Engineer: This site on a nucleotidyltransferase domain-containing protein from Methanomicrobiales mixes greasy side chains with charged ones, across strands, helices and loops. How does an antibody cover the greasy parts without burying polar groups that then lack a partner?

The target is: MTDSALSRIIDVVVRTLDPDTIILFGSRARGDAREDSDFDICVLKDGITKRRPLARKLYRALYGVGAPVELIVETPGVFVKNKDNPHLIYRDIARYGKVVYEKPHTG

The starting Fv is: VH: QVQLVQSGAEVKKPGSSVKVSCKASGYDFTFDYMHWVRQAPGQGLEWIGVIFPLSGRTAYNQKFKGRATITADKSTSTAYMELSSLRSEDTAVYYCARLNSTVSSLPNILDVWGQGTLVTVSS VL: QIQLTQSPSSLSASVGDRVTITCSASSSVYYMYWYQQKPGKAPKAWIYKTSNLYSGVPSRFSGSGSGTDYTLTISSLQPEDFATYYCQQLGLFSGTFGGGTKVEIK

Modelled complex:
């Protein structure tokens, strides 16, 4: 019981980027997704200076995972700073998103 | 009303297995984490492991890895914890408990607990 | 895997006393979580994210700490506070508990 598309997506993202947090958002997190809906995935990683190269790396790593994925790549600090801003996607992610991975804290 | 209802008490012999169920209602079972915790008579709480039903991912306390198996049936909103190769030391009350995964509540706490299932292992 | 050591393992105090319970982690954590448990009952969520009182928890309770050292304090102990209190390191895929502190009312 473990070969879901979401589980495969999480495994790829973790191996590729070693993120701090992965959040599922959008219709699949709200429970109104169709079978063909994208997996909307927010990937939080501290220390990112250029988001687009990391996003391209993740999209390449997700090739062949068997499901359509839409990515947002961001730092935890920017996410927290903007999570209440009604003009940004981060508020929707904060309100309706589901945390599907969290890196173990080591100190 | 969020509620977790566990299966009834069991008496088992050493060497056998037990499977405890935990049926969820009042929330969407697939989107929240289900933890399992036990408590031997007169002892403290001991974490066994967790499942996230949406992804099927699990993690276990190393003490129980190899003996404990946690599963979820999304169609019935029921989590299961199976413990094999039972010993008298496994006599305990077994609890399921929910952790909300919504970002706005994170980190959250184990806020809803089942009533507990007494498993007695004796010859 | 993180180990949590609670201190003391038990204590006895009078109504009105200030009571402090400690929880030490073997390595640094971001947050500590606390539960109250009375005999024969499931644990109740009490304090989350180190210092936030769960719904319905009286304001005489407080939590503090950082790194490896965390505390739960009862400013003025009441008869209904006799219980065992557990700290927990809680993540999505982890949940280690401390050994518990039994609080008895004299």
């Amino acid at each position: 019981m473990t070969d879901s598309a979401l589980s495969r997506i999480i495994d790829v993202v973790v191996r590729t980027l070693d993120p701090d947090t992965i959040i599922l958002f959008g219709s699949r997190a709200r429970g109104d997704a169709r079978e063909d809906s994208d997996f909307d995935i927010c990937v939080l990683k501290d220390g990112i200076t250029k988001r687009r190269p990391l996003a391209r790396k993740l999209y390449r790593a997700l090739y062949g995972v068997g499901a359509p994925v839409e990515l947002i790549v961001e730092t935890p600090g920017v996410f927290v700073k903007n999570k209440d801003n009604p003009h940004l996607i981060y508020r929707d992610i904060a309100r309706y998103g589901k945390v599907v991975y969290e890196k173990p804290h080591t100190g | 009303q969020v509620q977790l209802v566990q299966s009834g008490a069991e008496v088992k012999k050493p060497g056998s297995s037990v499977k405890v169920s935990c049926k969820a209602s009042g929330y969407d079972f697939t989107f929240d984490y289900m933890h399992w915790v036990r408590q031997a008579p007169g002892q403290g709480l001991e974490w066994i492991g967790v499942i996230f039903p949406l992804s099927g991912r699990t993690a276990y306390n190393q003490k129980f890895k190899g003996r404990a198996t946690i599963t979820a049936d999304k169609s019935t909103s029921t989590a299961y914890m199976e413990l094999s190769s039972l010993r008298s030391e496994d006599t305990a009350v077994y609890y399921c408990a929910r952790l909300n995964s919504t970002v706005s509540s994170l980190p959250n706490i184990l806020d809803v607990w089942g009533q507990g299932t007494l498993v007695t292992v004796s010859s | 895997q993180i180990q949590l050591t609670q201190s003391p393992s038990s204590l006895s105090a009078s109504v009105g006393d200030r009571v402090t319970i400690t929880c030490s982690a073997s390595s640094s954590v971001y947050y500590m979580y606390w539960y109250q448990q009375k005999p024969g009952k499931a644990p109740k969520a009490w304090i989350y994210k180190t210092s936030n009182l769960y719904s319905g928890v009286p304001s005489r309770f407080s939590g503090s700490g950082s790194g490896t050292d965390y505390t739960l304090t009862i400013s003025s102990l009441q008869p209904e506070d006799f219980a065992t209190y557990y700290c927990q390191q809680l993540g999505l895929f982890s949940g280690t508990f401390g050994g518990g502190t039994k609080v008895e009312i004299k």

Analyst: Every structure and binding effect discussed here is predicted by computation, and none is measured. Numbering runs sequentially along each chain, without an antibody scheme. The starting Fv has no reliable placement on the target.

Engineer: What does VH Phe31→Glu do in CDR-H1?

Analyst: The predicted effect is negative. An aromatic ring gives way to a carboxylate, which is costly to bury, but neither version docks reliably enough to confirm that explanation.

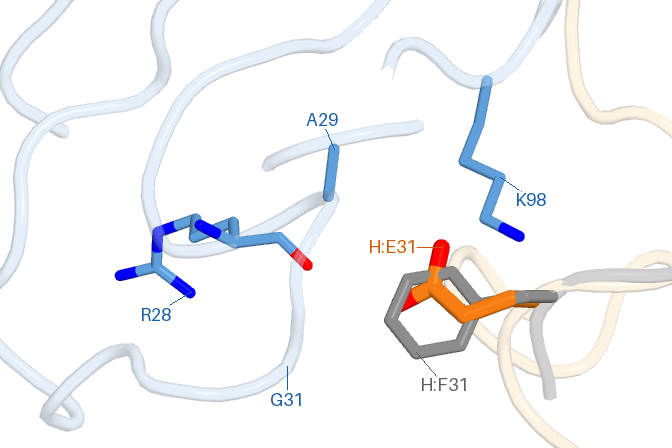
VH Phe31→Glu, with the old side chain gray, the new one orange, and target Arg28, Ala29, Gly31 and Lys98 blue. These views use one predicted model apiece and draw its polar contacts as dashes; the text follows the consensus of the predictions, so the two can differ.

Engineer: And VH Phe31→Tyr together with VL Tyr30→Leu in CDR-L1?

Analyst: That mutant comes out behind the start in the prediction. One site gains a hydroxyl and the other loses its aromatic ring. The pose stays uncertain, and neither swap can be blamed alone.

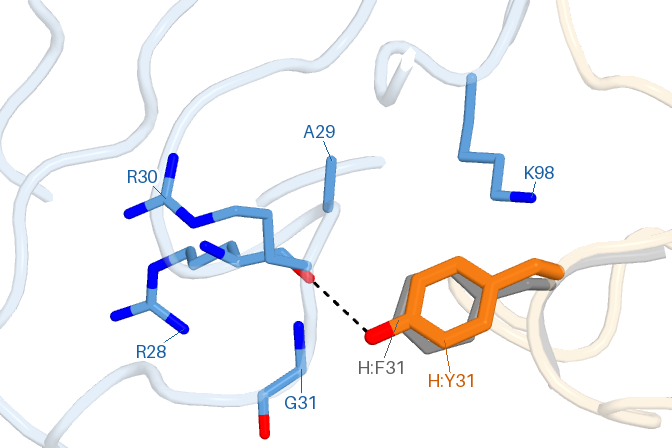
VH Phe31→Tyr with target Arg28, Ala29, Arg30, Gly31 and Lys98.

Engineer: What about VH Thr102→Tyr in CDR-H3?

Analyst: It is expected to reduce affinity. A large ring may fit poorly in place of a small polar side chain, though there are no dependable contacts to check.

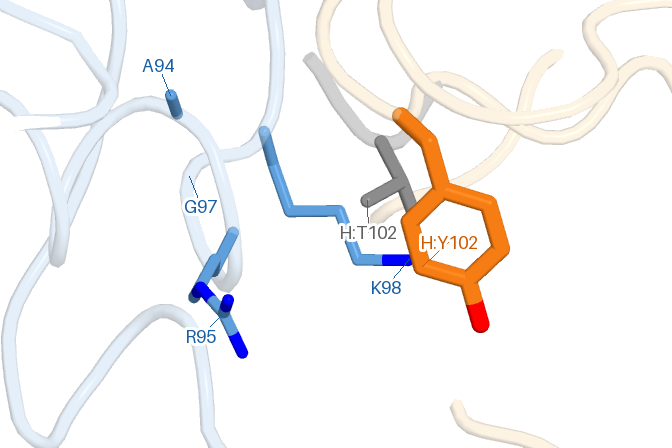
VH Thr102→Tyr with target Ala94, Arg95, Gly97 and Lys98.

Engineer: Next door, VH Val103→Ile?

Analyst: This falls behind the start in the prediction. Isoleucine keeps the branching and adds one carbon, so space may be limited, but the placement is unresolved.

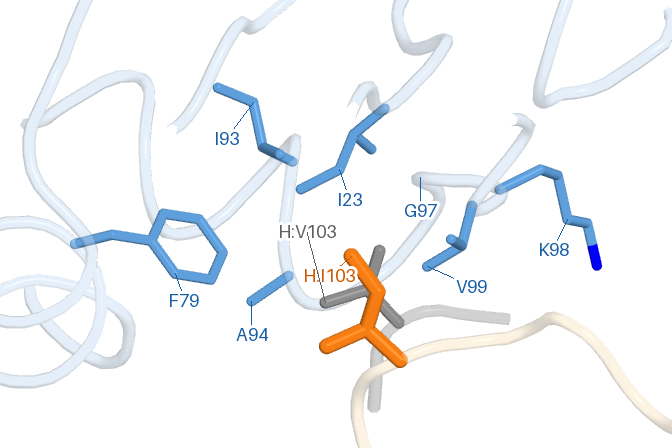
VH Val103→Ile with target Ile23, Phe79, Ala94 and Gly97.

Engineer: How does VL Ser28→Thr fare in CDR-L1?

Analyst: Its predicted effect is negative. The hydroxyl stays and a methyl is added, with no settled interface to show why that matters.

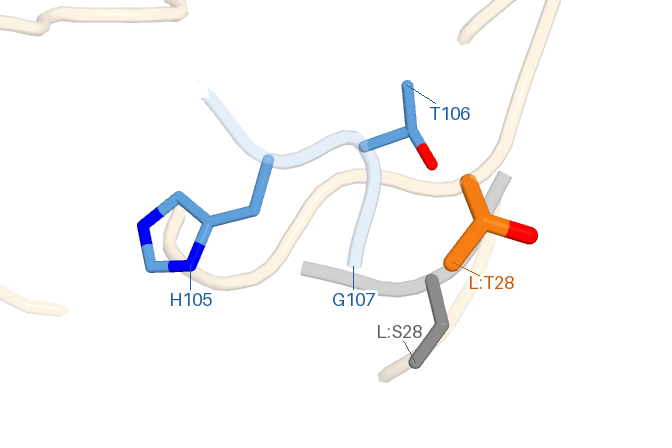
VL Ser28→Thr with target His105, Thr106 and Gly107.

Engineer: And VL Ser28→Arg?

Analyst: Arginine is also expected to reduce affinity relative to the start. It brings length and positive charge, but no partner for it can be identified with confidence.

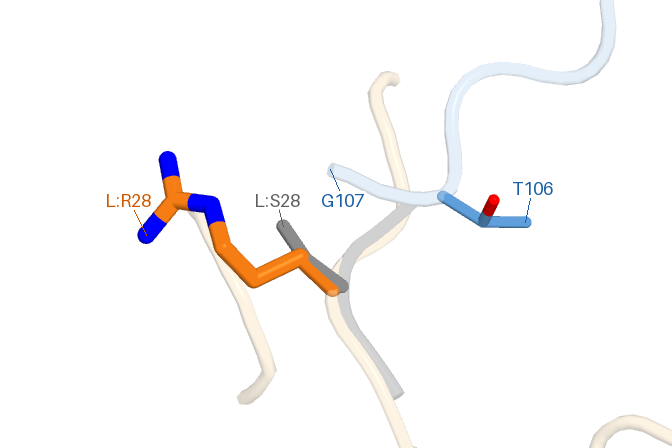
VL Ser28→Arg with target Thr106 and Gly107, the old binder overlaid on the new pose.

Engineer: Back in CDR-H3, what about VH Ser104→Ile?

Analyst: The prediction puts it behind. Isoleucine adds greasy bulk and removes a hydroxyl that could form a hydrogen bond. The uncertain pose cannot tell those effects apart.

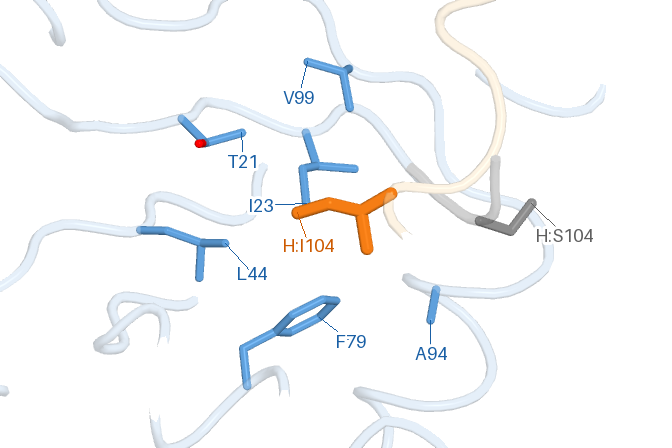
VH Ser104→Ile with target Ile23, Phe79, Ala94 and Val99, the old binder overlaid on the new pose.

Engineer: What happens with VH Arg57→Lys in CDR-H2?

Analyst: The predicted effect is negative. Both are positively charged, so arginine's reach or flat guanidinium group may matter, although no trustworthy contact shows this.

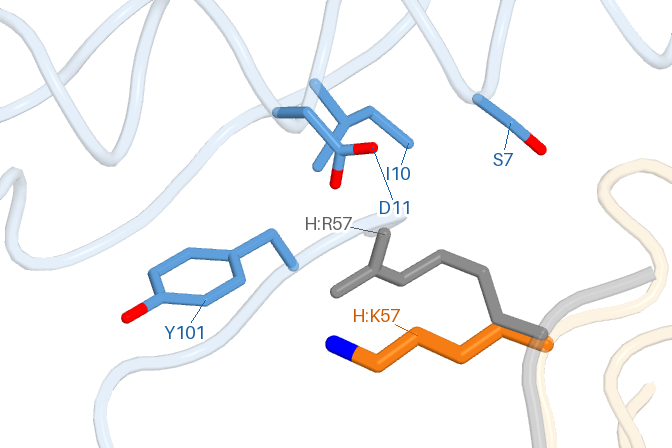
VH Arg57→Lys with target Ser7, Ile10, Asp11 and Tyr101.

Engineer: And VL Leu92→Asn in CDR-L3?

Analyst: That swap is expected to reduce affinity. A polar amide replaces a hydrocarbon of similar shape, and the Fv still has no definite position.

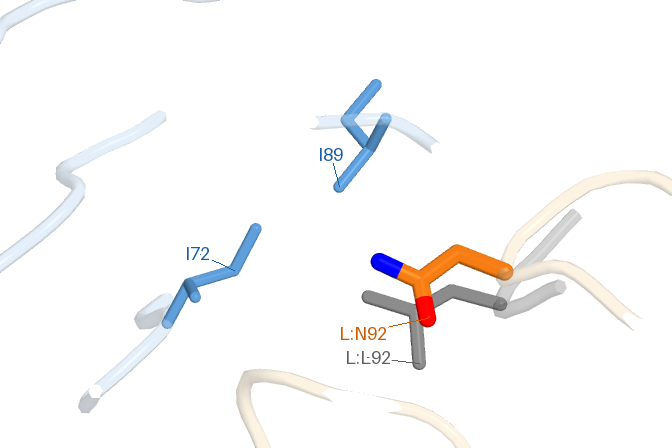
VL Leu92→Asn with target Ile72 and Ile89, the old binder overlaid on the new pose.

Engineer: How about VL Ser28→Lys?

Analyst: Lysine has a negative predicted effect. Like threonine and arginine, it is larger than serine, so this position may prefer a small residue. The docking is too uncertain to say more.

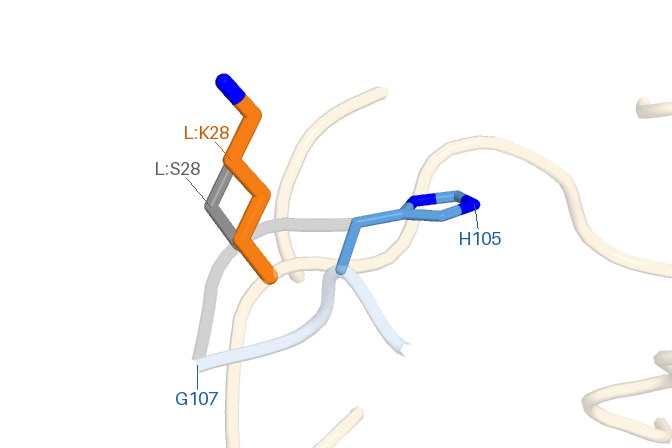
VL Ser28→Lys with target His105 and Gly107.

Engineer: What about VL Leu92→Ile?

Analyst: It comes out behind in the prediction, again without a clear pose. Taken with asparagine, this suggests that greasiness alone is not enough and leucine's shape counts.

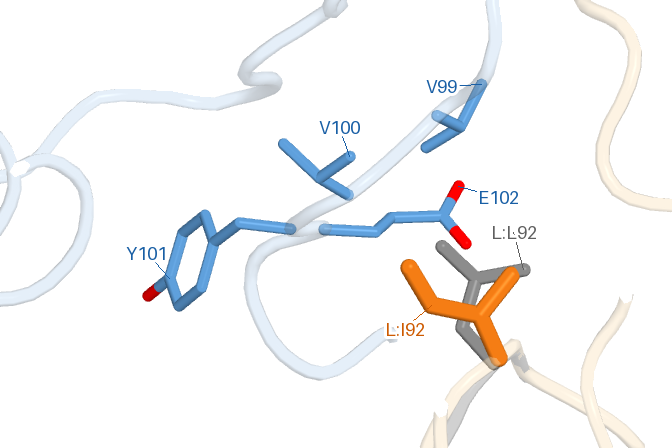
VL Leu92→Ile with target Val99, Val100, Tyr101 and Glu102.

Engineer: What comes of pairing VH Asp28→Asn in CDR-H1 with VH Leu54→Ala in CDR-H2?

Analyst: The predicted effect is positive, and this mutant becomes the running best. The Fv now takes a definite position. VH Asn28 grazes target Arg28, Ala29, Arg30 and Gly31, while VH Ala54 sits lightly against target Ser4 and Leu6. Removing a charge or trimming a bulky side chain may let the Fv settle, but the two contributions cannot be separated.

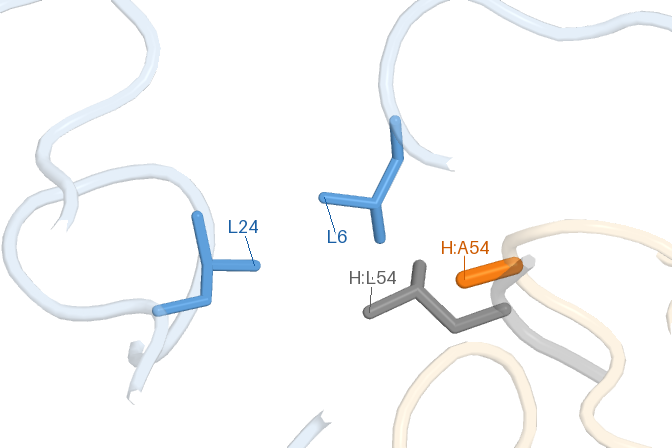
VH Leu54→Ala with target Leu6 and Leu24.

Engineer: On that background, what do VH Ser101→Leu in CDR-H3 and VL Tyr30→Gly do?

Analyst: They are expected to reduce affinity sharply. In the running best, VH Ser101 shares a backbone hydrogen bond with target Val99, and VL Tyr30 rests against target His105. The mutant no longer docks reliably. Leucine may crowd the target strand, and glycine leaves no ring to meet the histidine; either could contribute.

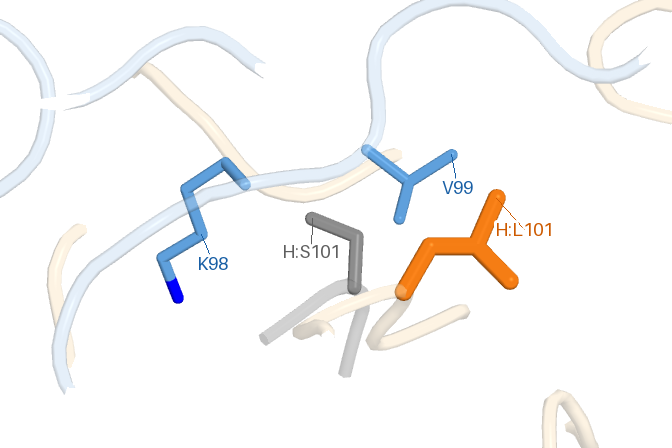
VH Ser101→Leu with target Lys98 and Val99.

Engineer: And VH Ser101→Met with VL Ser28→Ala?

Analyst: This pair lands far behind the running best in the prediction. Beforehand, VH Ser101 has its backbone bond to target Val99, and VL Ser28 only brushes target Gly107. Afterward the placement is uncertain. Bulk at VH position 101 is again a suspect, but the VL swap may share the blame.

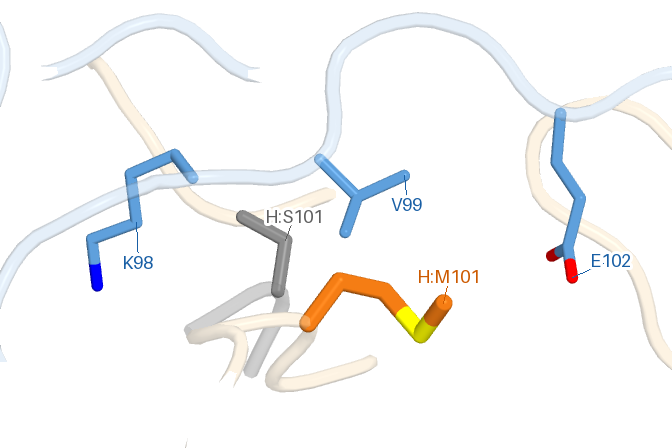
VH Ser101→Met with target Lys98, Val99 and Glu102.

Engineer: What does VH Ser55→Thr do in CDR-H2?

Analyst: It is expected to enhance affinity greatly, and it joins the running best. Serine lies against target Ser7, whereas threonine reaches both Leu6 and Ser7 on that helix. The added methyl plausibly covers some of the leucine's greasy surface while the hydroxyl is retained. The gain comes even though VH Phe31 loses its contact with target Arg28.

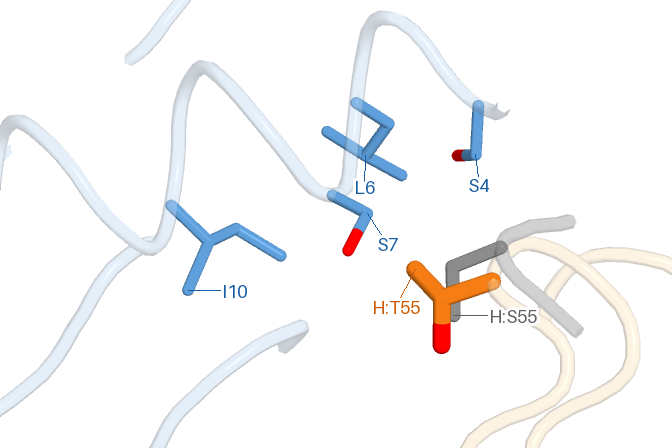
VH Ser55→Thr with target Ser4, Leu6, Ser7 and Ile10.

Engineer: How do VH Asp32→Trp in CDR-H1 and VH Ser101→Trp fare together?

Analyst: The predicted effect is strongly negative, so neither is kept. VH Asp32 forms a salt bridge with target Lys98, which its replacement hardly reaches. VH Trp101 keeps the backbone bond to target Val99, leans on Val99 and Glu102, and hydrogen-bonds to Glu102. VH Phe31 also regains target Arg28.

However, VH Thr102 loses its hydrogen bond to target Lys98, and VH Val103 loses both its backbone bond and its packing with target Gly97. The new contacts apparently cannot make up for the disrupted polar network, though neither swap is tested alone.

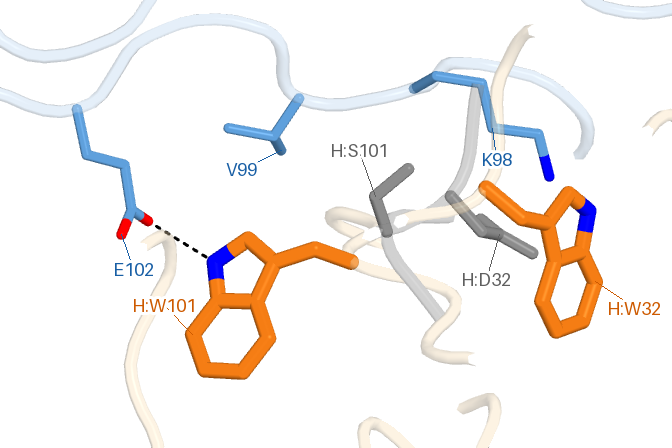
VH Ser101→Trp and VH Asp32→Trp with target Lys98, Val99 and Glu102.

Engineer: And VH Leu106→Pro in CDR-H3?

Analyst: It comes out ahead in the prediction and is carried forward. Neither residue makes a lasting contact with the target, but VH Tyr33 gains a hydrogen bond to the backbone of target Val100. Proline restricts backbone motion, so it may help indirectly by holding the loop in a suitable shape.

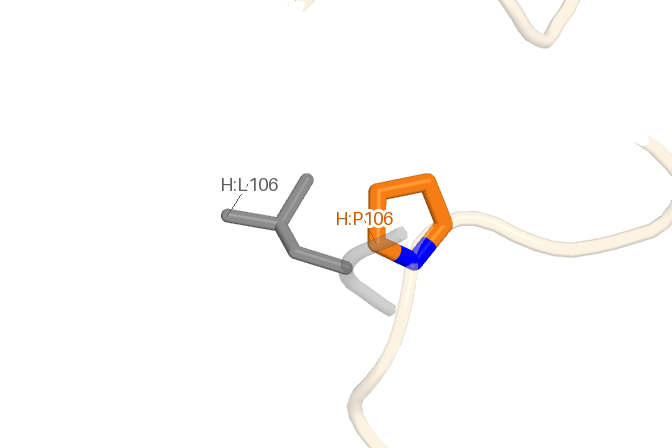
VH Leu106→Pro, with no target residue near enough to be drawn.

Engineer: Which design ranks highest overall?

Analyst: The Fv carrying VH Asp28→Asn, Leu54→Ala, Ser55→Thr and Leu106→Pro, with VL unchanged. It is far ahead of the start in the prediction, and its interface is modelled with confidence.

Its sequence is: VH: QVQLVQSGAEVKKPGSSVKVSCKASGYNFTFDYMHWVRQAPGQGLEWIGVIFPATGRTAYNQKFKGRATITADKSTSTAYMELSSLRSEDTAVYYCARLNSTVSSPPNILDVWGQGTLVTVSS VL: QIQLTQSPSSLSASVGDRVTITCSASSSVYYMYWYQQKPGKAPKAWIYKTSNLYSGVPSRFSGSGSGTDYTLTISSLQPEDFATYYCQQLGLFSGTFGGGTKVEIK

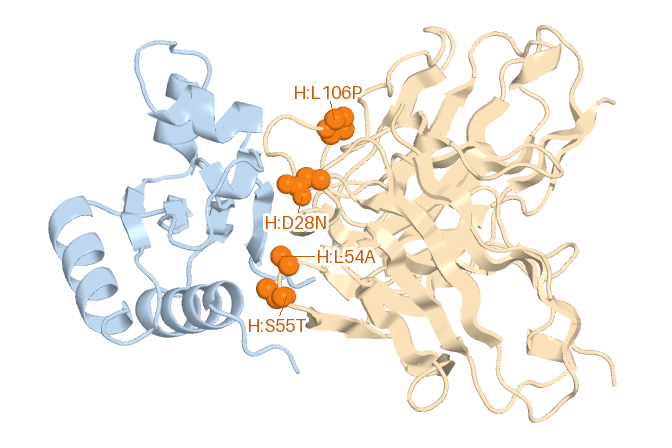
The final complex, with the target pale blue, the binder pale orange, and side chains that differ from the start as orange spheres.

Engineer: So what does this target want from a binder?

Analyst: The predictions favor a CDR-H3 that pairs backbone to backbone with the target: VH Ser101 with target Val99, VH Val103 with target Gly97, and VH Ser104 with target Ala94. Compact side chains suit this stretch. VH Val103 nestles among target Ile23, Phe79, Ala94 and Gly97, and the VH Ser104 hydroxyl adds a second bond to the Ala94 backbone.

They also favor giving polar groups a partner. Target Lys98 takes a carboxylate from VH Asp32 and a hydrogen bond from VH Thr102. Target Glu102 bonds to VH Asn108, and the backbone of target Val99 and Val100 bonds to VH Tyr33.

Rings and hydrocarbon cover the rest. VH Phe31 meets target Leu6, Leu24 and Lys98, VH Phe52 covers target Val100, and VH Thr55 fits against target Leu6 and Ser7. VL Tyr30 lies on target His105, and VL Leu92 on target Tyr101 and Glu102. Proline is preferred at VH 106, as is the combination of a neutral amide at VH 28 and a small residue at VH 54.

The predictions argue against enlarging VH 102 to 104 or VL 28, putting an acid at VH 31, or assuming that similar residues are interchangeable at VH 57 and VL 92. Bulk at VH 101 and loss of VH Asp32 or VL Tyr30 also look unfavorable, though that evidence comes only from paired swaps.